# Substitutions in an antibody against a Serratia DUF5405 protein

The starting design is an antibody Fv whose heavy and light chains both rest on the target, a DUF5405 family protein from Serratia.

Target: MSYFARTAQGVACYRVDGRYLVTVKEKTYTLHEIRQAEMENVVVIALYSDPLELVSDLINHSLRRKKVNDIAGLIEETQRLANLCRSFIDGGKRAD

Starting design: VH: DVQLQESGPSLVKPSQTLSLTCSVTGDSITRGIWSWIRKFPGNRLEYMGFVLYLGATLYNPSLKSRISITRDTSKNQYYLDLNSVTTEDTATYYCANDTLGYWGQGTLVTVSA VL: DIVLTQSPATLSVTPGNSVSLSCRASQSVFDNLHWYQQKSHESPRLLIKYADELASGIPSRFSGSGSGTDFTLSINSVETEDFGMYFCQQVYSQNATFGGGTKLEIK

This is the structural model for those sequences.
């Protein structure tokens, strides 16, 4: 049995908004920030058992980084990021 | 200083598996994102996929049924396997560290009968 | 897939002059757009990350701007070492795609 096959089977990976990666191993969700350039390049922000806590923290992290200047922009950005997270929310809930 | 070096065959026959190795020096592949990109004749670039520090992968959907990216942390190497190649897979293949923006020199692979 | 259209395909410039290169996305990628340079016989290198952030070690004559669908790479006072290919890349979607490139050549 190849080493890669066993490692890969336990972990799913999702890109979110070009700045975040979400990995799912068993029931643990890990939020990563991509830091392009000279610093630590992929940094673990936190681990979660509840993926909706991950989504909340991702949105807050992104909003603090972006310069959103009004409520309409805040609503729009929040909805956009939540929709992007559907890839691992729906994918992580695979019945089979 | 991070350096990446591609190696493997320069000629592969149709229907075979294209297998390449990226040897990394100056950093550990147990950190970061390690990618394969290819450049077709005519300068079109295609992102193929990556392997993350824990062994997790993300593949280009157009290649998902044919691509496998693996690693050997003891050799500090990672690999590309592309199954069932055709002449349309002829390209220069690059390995790269996406987070640091370092790319290997590239290796031309020709798919020809 | 998100299509990135770079224009012009070729840009001729005399060293010392300034230029702007365009990248247009088929749908909004917000700020998730990187720029790469590839000189003859060299590997590509990252110039600009996330639309407007200068990558480490890149001269300040390079700058990026734009968001959404329209992006620009600017080179202030082009030097002879700047000639080569320039590519944009979006990292918004799961399938990161590249533009077709702009060749910067001496006039």
């Amino acid at each position: 049995m190849s080493y890669f096959a066993r490692t890969a089977q336990g972990v799913a990976c999702y890109r979110v908004d070009g700045r975040y990666l979400v990995t799912v191993k068993e029931k643990t969700y890990t939020l990563h920030e991509i830091r392009q350039a000279e610093m630590e390049n992929v940094v673990v922000i936190a681990l979660y058992s509840d993926p909706l806590e991950l989504v909340s923290d991702l949105i807050n992290h992104s909003l603090r980084r972006k310069k959103v200047n009004d409520i309409a922009g805040l609503i729009e950005e929040t909805q956009r990021l939540a929709n992007l997270c559907r890839s691992f929310i729906d994918g992580g809930k695979r019945a089979d | 200083d991070v350096q990446l070096q591609e190696s493997g065959p320069s000629l592969v026959k149709p229907s075979q598996t294209l297998s390449l190795t990226c040897s990394v020096t100056g950093d550990s592949i147990t950190r970061g994102i390690w990618s394969w990109i290819r450049k077709f004749p005519g300068n079109r670039l295609e992102y193929m996929g990556f392997v993350l520090y824990l062994g997790a992968t993300l593949y280009n959907p157009s290649l998902k049924s044919r691509i496998s990216i693996t690693r050997d942390t003891s050799k500090n190497q990672y690999y590309l396997d592309l199954n069932s190649v055709t002449t349309e897979d002829t390209a220069t293949y690059y390995c790269a560290n996406d987070t640091l923006g370092y790319w290997g020199q590239g290796t031309l692979v020709t798919v020809s009968a | 897939d998100i299509v990135l259209t770079q224009s012009p395909a070729t840009l001729s410039v005399t060293p010392g002059n300034s230029v702007s290169l365009s990248c247009r996305a088929s749908q909004s990628v917000f700020d998730n757009l990187h720029w790469y340079q590839q000189k003859s016989h060299e590997s590509p290198r990252l110039l600009i990350k996330y639309a407007d952030e200068l990558a480490s070690g890149i001269p300040s004559r390079f700058s990026g701007s734009g968001s959404g669908t329209d992006f620009t790479l600017s080179i202030n006072s082009v030097e002879t070492e700047d000639f080569g290919m320039y590519f944009c890349q979006q990292v918004y979607s799961q399938n990161a795609t590249f533009g077709g490139g702009t060749k910067l050549e001496i006039k």

Residues are numbered sequentially along each chain. All structures and binding outcomes here are computed, with no measured affinities behind them.

The heavy chain covers a largely hydrophobic stretch of the target's strands. Heavy I33, F50 and L52 gather around target L21, between them also reaching C13, I34 and V42. Heavy Y53 hydrogen-bonds to target H32, and heavy T99 to target N41.

The light chain meets a more polar surface, hydrogen-bonding along target R15, D17 and G18 and forming salt bridges to R19. Light F30 and Y92 lie against the helical target residues R80 and L84, respectively.

Each step alters the reference, meaning the best design so far, and is compared with it.

## Step 1

Should we expect heavy T99A with light F30L to leave binding intact, or change it? The prediction is a large change for the worse.

In the reference, heavy T99 hydrogen-bonds to target N41, and light F30 packs against target R80. Alanine lacks the hydroxyl and leucine the flat ring, but the variant has no reliable pose, so neither loss can be singled out. Both substitutions are dropped.

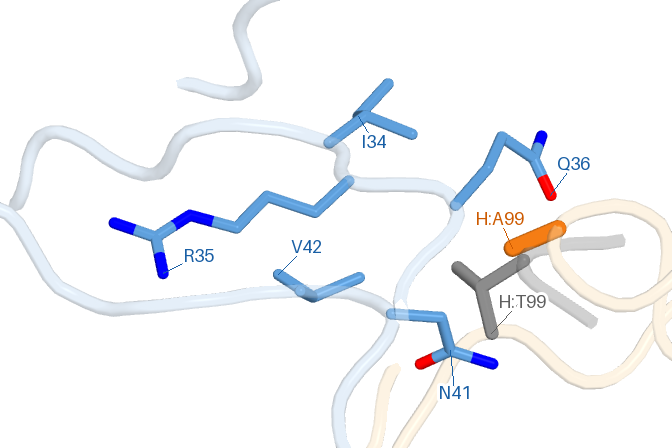
Heavy T99A near target I34, Q36 and N41, with the old side chain gray, the new one orange and target residues blue. Each close-up shows one of several predicted models, with close polar atoms joined by dashes; the description keeps to bonds found in a majority of the models.

## Step 2

Would heavy T99P count as an affinity-maturing change? No, predicted affinity stays flat.

Proline gives up threonine's hydrogen bond to target N41 and settles against target I34. That bond appears dispensable, at least when hydrophobic packing takes its place. The reference keeps T99.

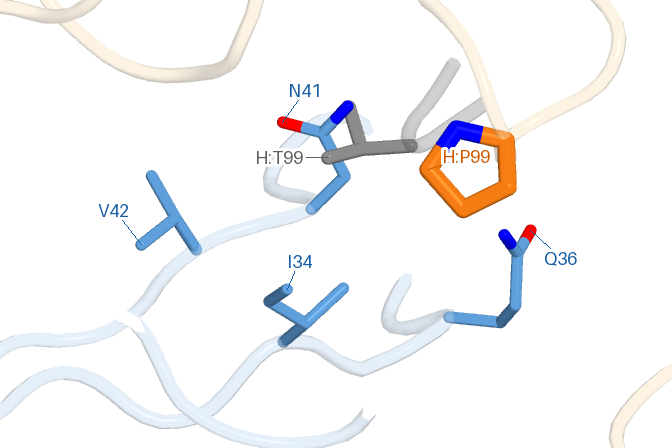
Heavy T99P with target I34, Q36, N41 and V42.

## Step 3

Is the variant with heavy L100V and light D31E/Y50I/Q94Y going to bind worse? Yes, it is predicted to bind far worse.

Heavy L100 only grazes the target, but the light residues are well engaged: D31 pairs with target R19, Y50 hydrogen-bonds to the target's G18 backbone, and Q94 to its R15 backbone. Isoleucine cannot make a side-chain hydrogen bond, while glutamate and tyrosine change the reach of the polar groups. With no dependable pose, these remain possible causes only. Nothing is kept.

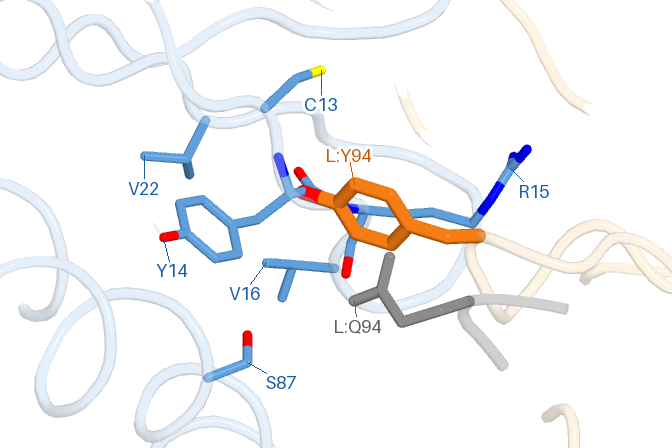
Light Q94Y, with the variant laid onto the earlier design's pose, near target Y14, R15 and V16.

## Step 4

Should we expect heavy L54K/L100V to alter binding? No, the prediction leaves it essentially intact.

Heavy position 54 has no lasting target contact as leucine or lysine. V100 packs against target M39, where leucine brushed Q36, A37 and N41. Both positions seem peripheral, which also points to the light substitutions as the likelier trouble in step 3. The reference stands.

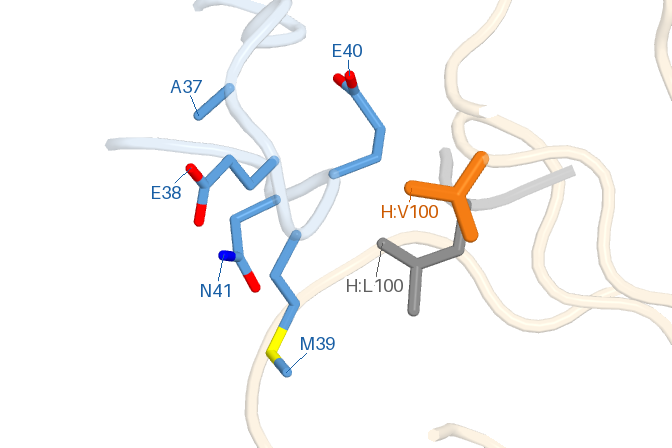
Heavy L100V beside the target loop from A37 to N41, including M39.

## Step 5

Would light F30T/V91W/S93A/Q94L mature affinity? No, it erodes predicted affinity severely.

In the reference, light V91 sits against target G18, backbone bonded to backbone, and light Q94 bonds to the target's R15 backbone. Tryptophan may crowd that close approach, and leucine lacks glutamine's amide. Light F30's ring against target R80 also goes, as does light S93's faint touch on R15. No trustworthy pose emerges to separate these effects, and the set is discarded.

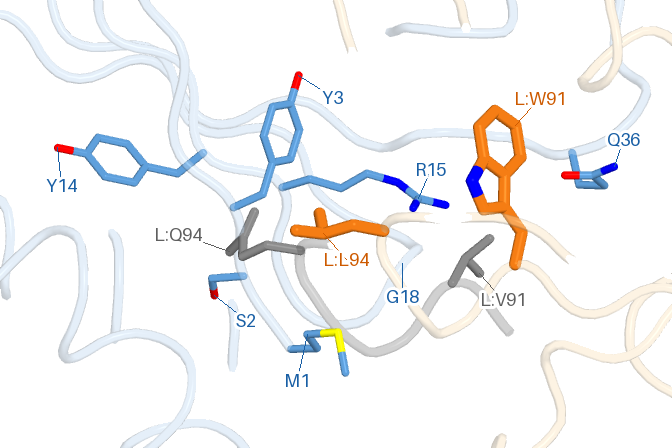
Light Q94L and V91W with target residues including Y14, R15 and G18.

## Step 6

Is the variant with heavy L52Y and light E53D going to bind worse? No, about equally well in the prediction.

Heavy Y52 keeps leucine's packing on target L21 and V42, extends to T23 and H32, and hydrogen-bonds to H32, while heavy Y53 loses its own bond there. The shorter light D53 gives up the salt bridge to target R19. Gains and losses may cancel, or each may matter little. Neither substitution is adopted.

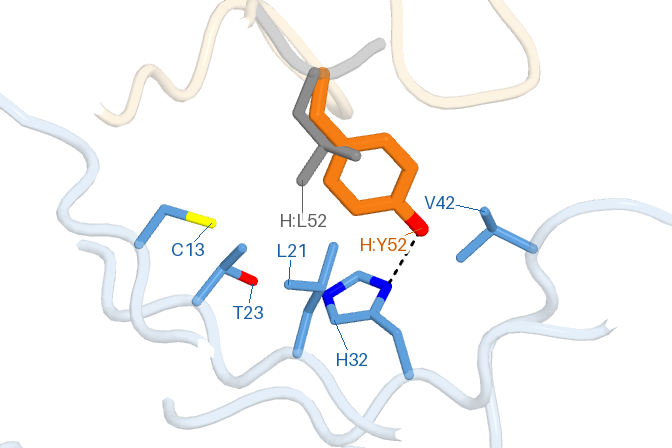
Heavy L52Y among target L21, T23, H32 and V42.

## Step 7

Should we expect heavy L100T to leave binding intact, or change it? It is predicted to leave it about intact.

Threonine only skims target E40, much as leucine skimmed the neighboring residues. Light V91 also loses its contacts with target G18, at no evident cost. Heavy position 100 seems to have little need for a large hydrophobic side chain. The reference is unchanged.

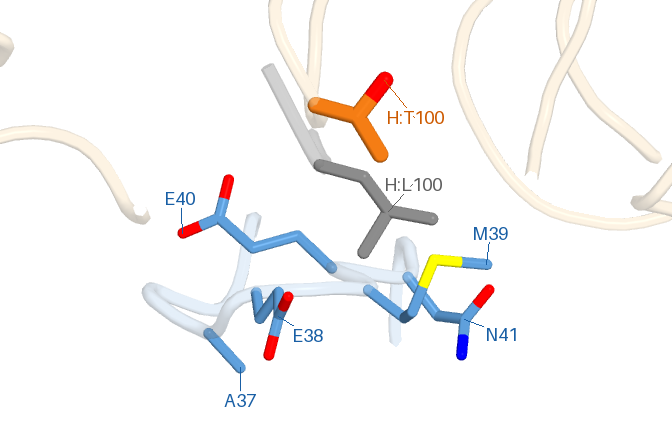
Heavy L100T alongside target A37, M39, E40 and N41.

## Step 8

Would heavy D98G with light F30H/V91A/Y92E be an affinity-maturing change? No, predicted affinity plainly falls.

Light H30 still packs on target R80, but light A91 loses valine's hold on target G18. Light E92 abandons tyrosine's packing on target L84 and brings a negative charge near target D17. Heavy position 98 is marginal before and after, although the hydrogen bond to target N41 passes from heavy T99 to N97. Thinner packing and charge repulsion could both contribute. The set is left behind.

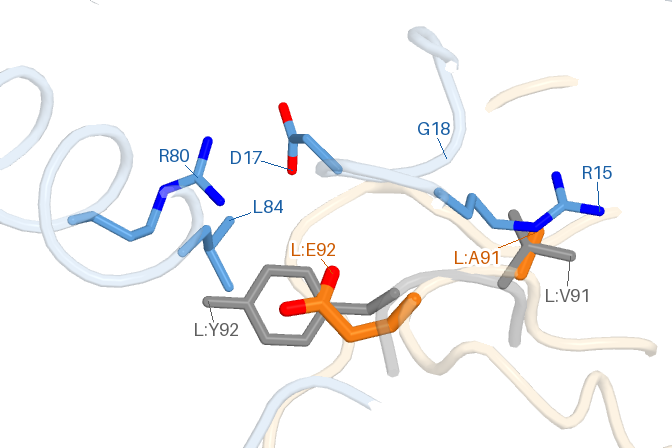
Light Y92E and V91A with target R15, D17, G18, R80 and L84.

## Step 9

Is the heavy L52T/Y53S variant going to bind worse? Yes, far worse by prediction.

In the reference, heavy L52 covers target L21 and V42, while heavy Y53 packs on and bonds to target H32. The variant cannot be placed with confidence. Since a larger residue at 52 was tolerated in step 6, a reasonable inference is that this patch needs bulk that small polar side chains cannot supply. The reference stays.

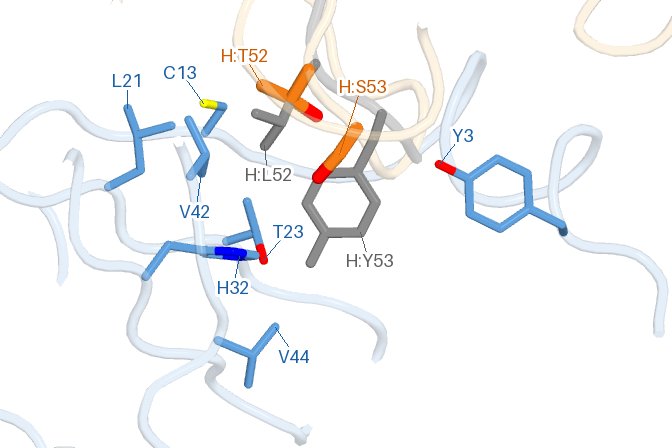
Heavy L52T and Y53S facing target L21, T23, H32 and V42.

## Step 10

Should we expect heavy L100S with light F30D to leave binding intact, or change it? Change it, clearly for the better in the prediction.

Light F30 simply packed against target R80. Aspartate keeps that contact and forms salt bridges with target K66 and R80, despite lying near the acidic D17 and E77. Light S93 gains a backbone hydrogen bond to target R15, while heavy S100 makes no steady contact. The salt bridges are the likeliest explanation, though neither substitution is tested alone. Both enter the new reference.

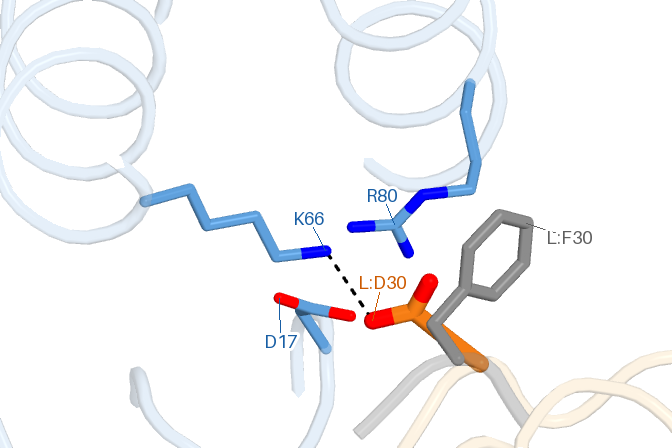
Light F30D with target D17, K66 and R80.

## Step 11

Would light Y50G/V91I mature affinity? No, computed affinity drops sharply.

Light Y50 bonds to the target's G18 backbone and packs on R19 and Q36; glycine does none of this. Light I91 barely reaches target G18, losing valine's backbone bond. Light E53's salt bridge to target R19 and light D30's packing on R80 also go, though light Y92 gains a hydrogen bond to R80. Because V91's contacts lapsed harmlessly in step 7, the missing tyrosine is the stronger suspect. Neither substitution is retained.

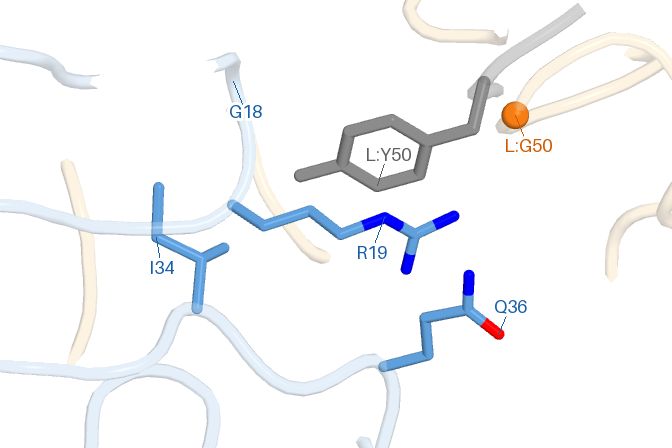
Light Y50G near target G18, R19, I34 and Q36.

## Step 12

Is the variant with heavy I33L/F50T/A56V and light D30N going to bind worse? Yes, the prediction is much weaker binding.

In the reference, heavy I33 and F50 cover the hydrophobic patch around target L21, and heavy A56 meets target V11. Threonine removes an aromatic ring from that cover, and light N30 lacks the charge that pairs with target K66 and R80. Either could hurt, but no credible pose is available to assign the loss. The reference holds.

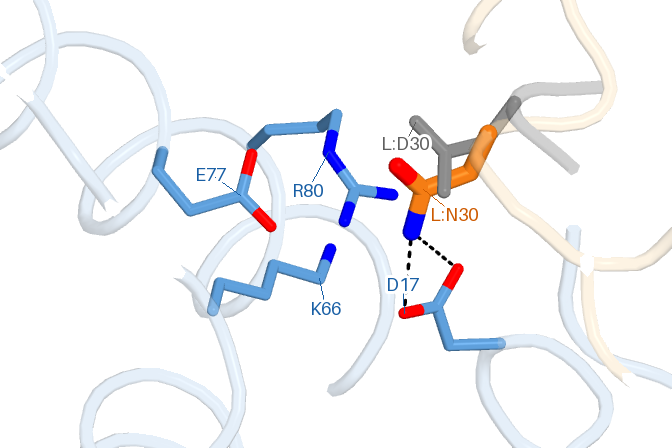
Light D30N with target D17, K66, E77 and R80.

## Step 13

Should we expect light K49H to alter binding? No, predicted binding stays about the same.

In the current reference, this framework lysine makes only glancing contact with target Q36. Histidine packs against it, showing that a ring fits, but the added contact brings no evident benefit. Light K49 remains.

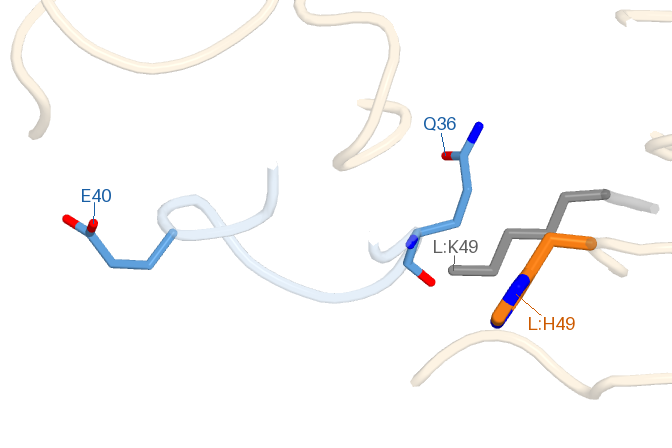
Light K49H near target Q36 and E40.

## Step 14

Would light Y92E count as affinity-maturing? No, predicted affinity stays level.

Like tyrosine, glutamate here packs on target L84. It adds a salt bridge to target R80 but sits near the like-charged D17, and light S93 loses its backbone bond to target R15. These effects may offset each other. Y92E need not have caused the decline in step 8, though its surroundings differed there. Tyrosine stays.

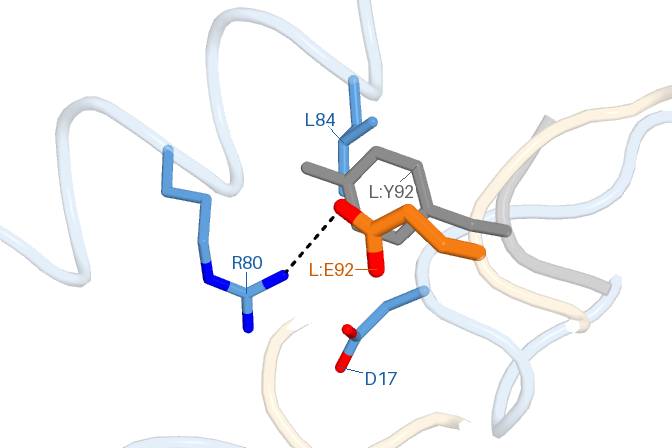
Light Y92E with target D17, R80 and L84.

## Step 15

Is the light A96T variant going to bind worse? No, it is predicted to bind clearly better.

Alanine hardly reaches target R15, whereas threonine packs against it. The wider interface shifts too: light N32 bonds to the target's G18 backbone, heavy T99's backbone bonds to target Q36, and heavy D27 meets target M39. Heavy I33, F50 and L58 lose packing on target I34, L21 and Y14, respectively.

The gain belongs to this lone substitution, perhaps because it fills space beside R15 and reseats the antibody. Light T96 joins the reference.

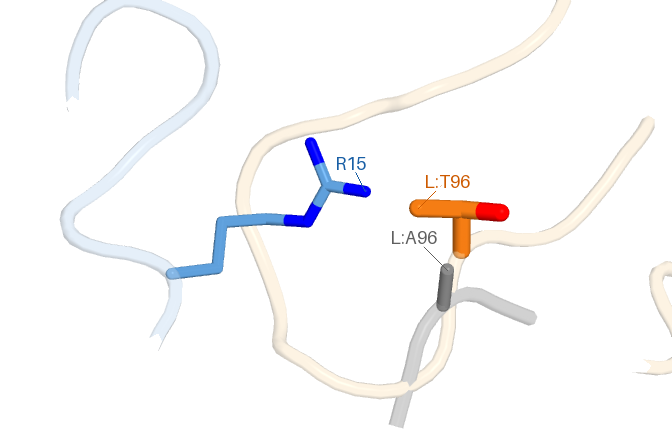
Light A96T beside target R15.

## Step 16

Should we expect heavy I33L/G55A with light N32D/K49Y to leave binding intact, or change it? The prediction is a clear change for the better.

Light D32 keeps asparagine's bond to the target's G18 backbone and adds a salt bridge to R19, though it lies near target D17. Light Y49 gives up the lysine's backbone bond to target Q36, present in the latest reference, but packs on both Q36 and A37. Heavy L33 covers target L21 and V42 as isoleucine did, and heavy A55 has no steady contact.

Elsewhere, heavy F50 regains target L21 and light V91's backbone bonds to target R15, while light E53 lets go of R19 and light D30 stops packing on R80. The new salt bridge and broader ring contact are plausible contributors, but none of the substitutions is isolated. All are carried forward.

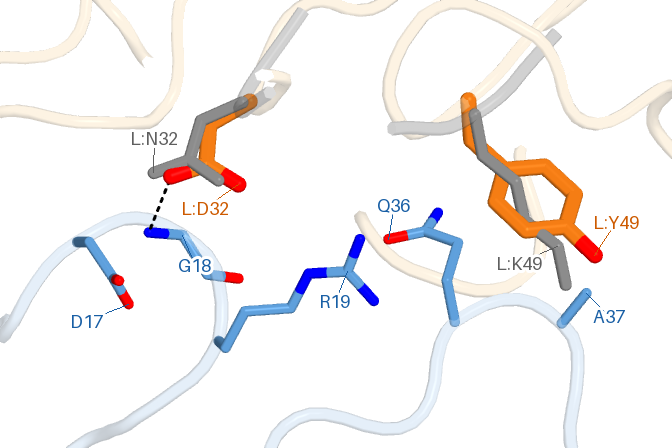
Light N32D and K49Y with target D17, G18, R19, Q36 and A37.

## The resulting design

The best design overall is that of step 16, carrying heavy I33L/G55A/L100S and light F30D/N32D/K49Y/A96T. Its interface is modelled with confidence, and it is predicted to bind far better than the starting design.

Final design: VH: DVQLQESGPSLVKPSQTLSLTCSVTGDSITRGLWSWIRKFPGNRLEYMGFVLYLAATLYNPSLKSRISITRDTSKNQYYLDLNSVTTEDTATYYCANDTSGYWGQGTLVTVSA VL: DIVLTQSPATLSVTPGNSVSLSCRASQSVDDDLHWYQQKSHESPRLLIYYADELASGIPSRFSGSGSGTDFTLSINSVETEDFGMYFCQQVYSQNTTFGGGTKLEIK

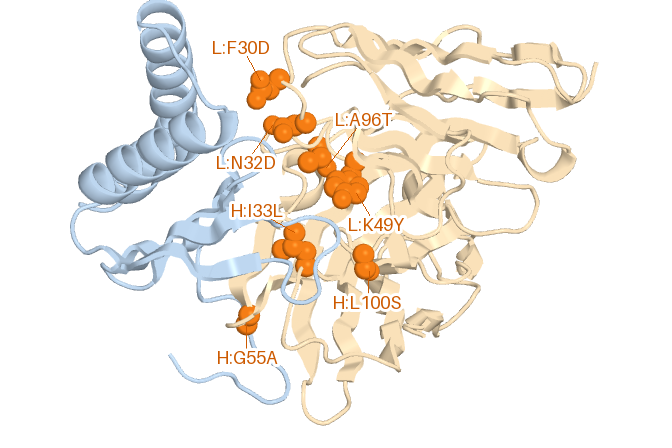
The final complex, with the target pale blue, the binder pale orange and side chains that differ from the start as orange spheres.

## What this target wants from a binder

The predictions favor acidic side chains facing the target's basic residues: aspartate at light 30 for K66 and R80, and at light 31 and 32 for R19. Extra charge is no guarantee, as glutamate at light 92, close to target D17, brings no gain.

Along target R15 to G18, they favor a close fit with backbone hydrogen bonds, supplied by light Y50, V91 and Q94. Threonine at light 96, packed against R15, is the one improvement traced to a single substitution.

On the target's strands, they favor substantial hydrophobic or aromatic residues at heavy 33, 50, 52 and 53, covering C13, L21, H32 and V42. The target's Q36 to N41 loop is met by light Y49 and heavy 97 to 99, while heavy 54 and 100 appear permissive.

They disfavor shrinking heavy 52 and 53 together, and combinations that remove the ring at heavy 50 or light 50 or replace light V91 or Q94. These warnings all come from grouped substitutions, so each individual residue's share remains uncertain.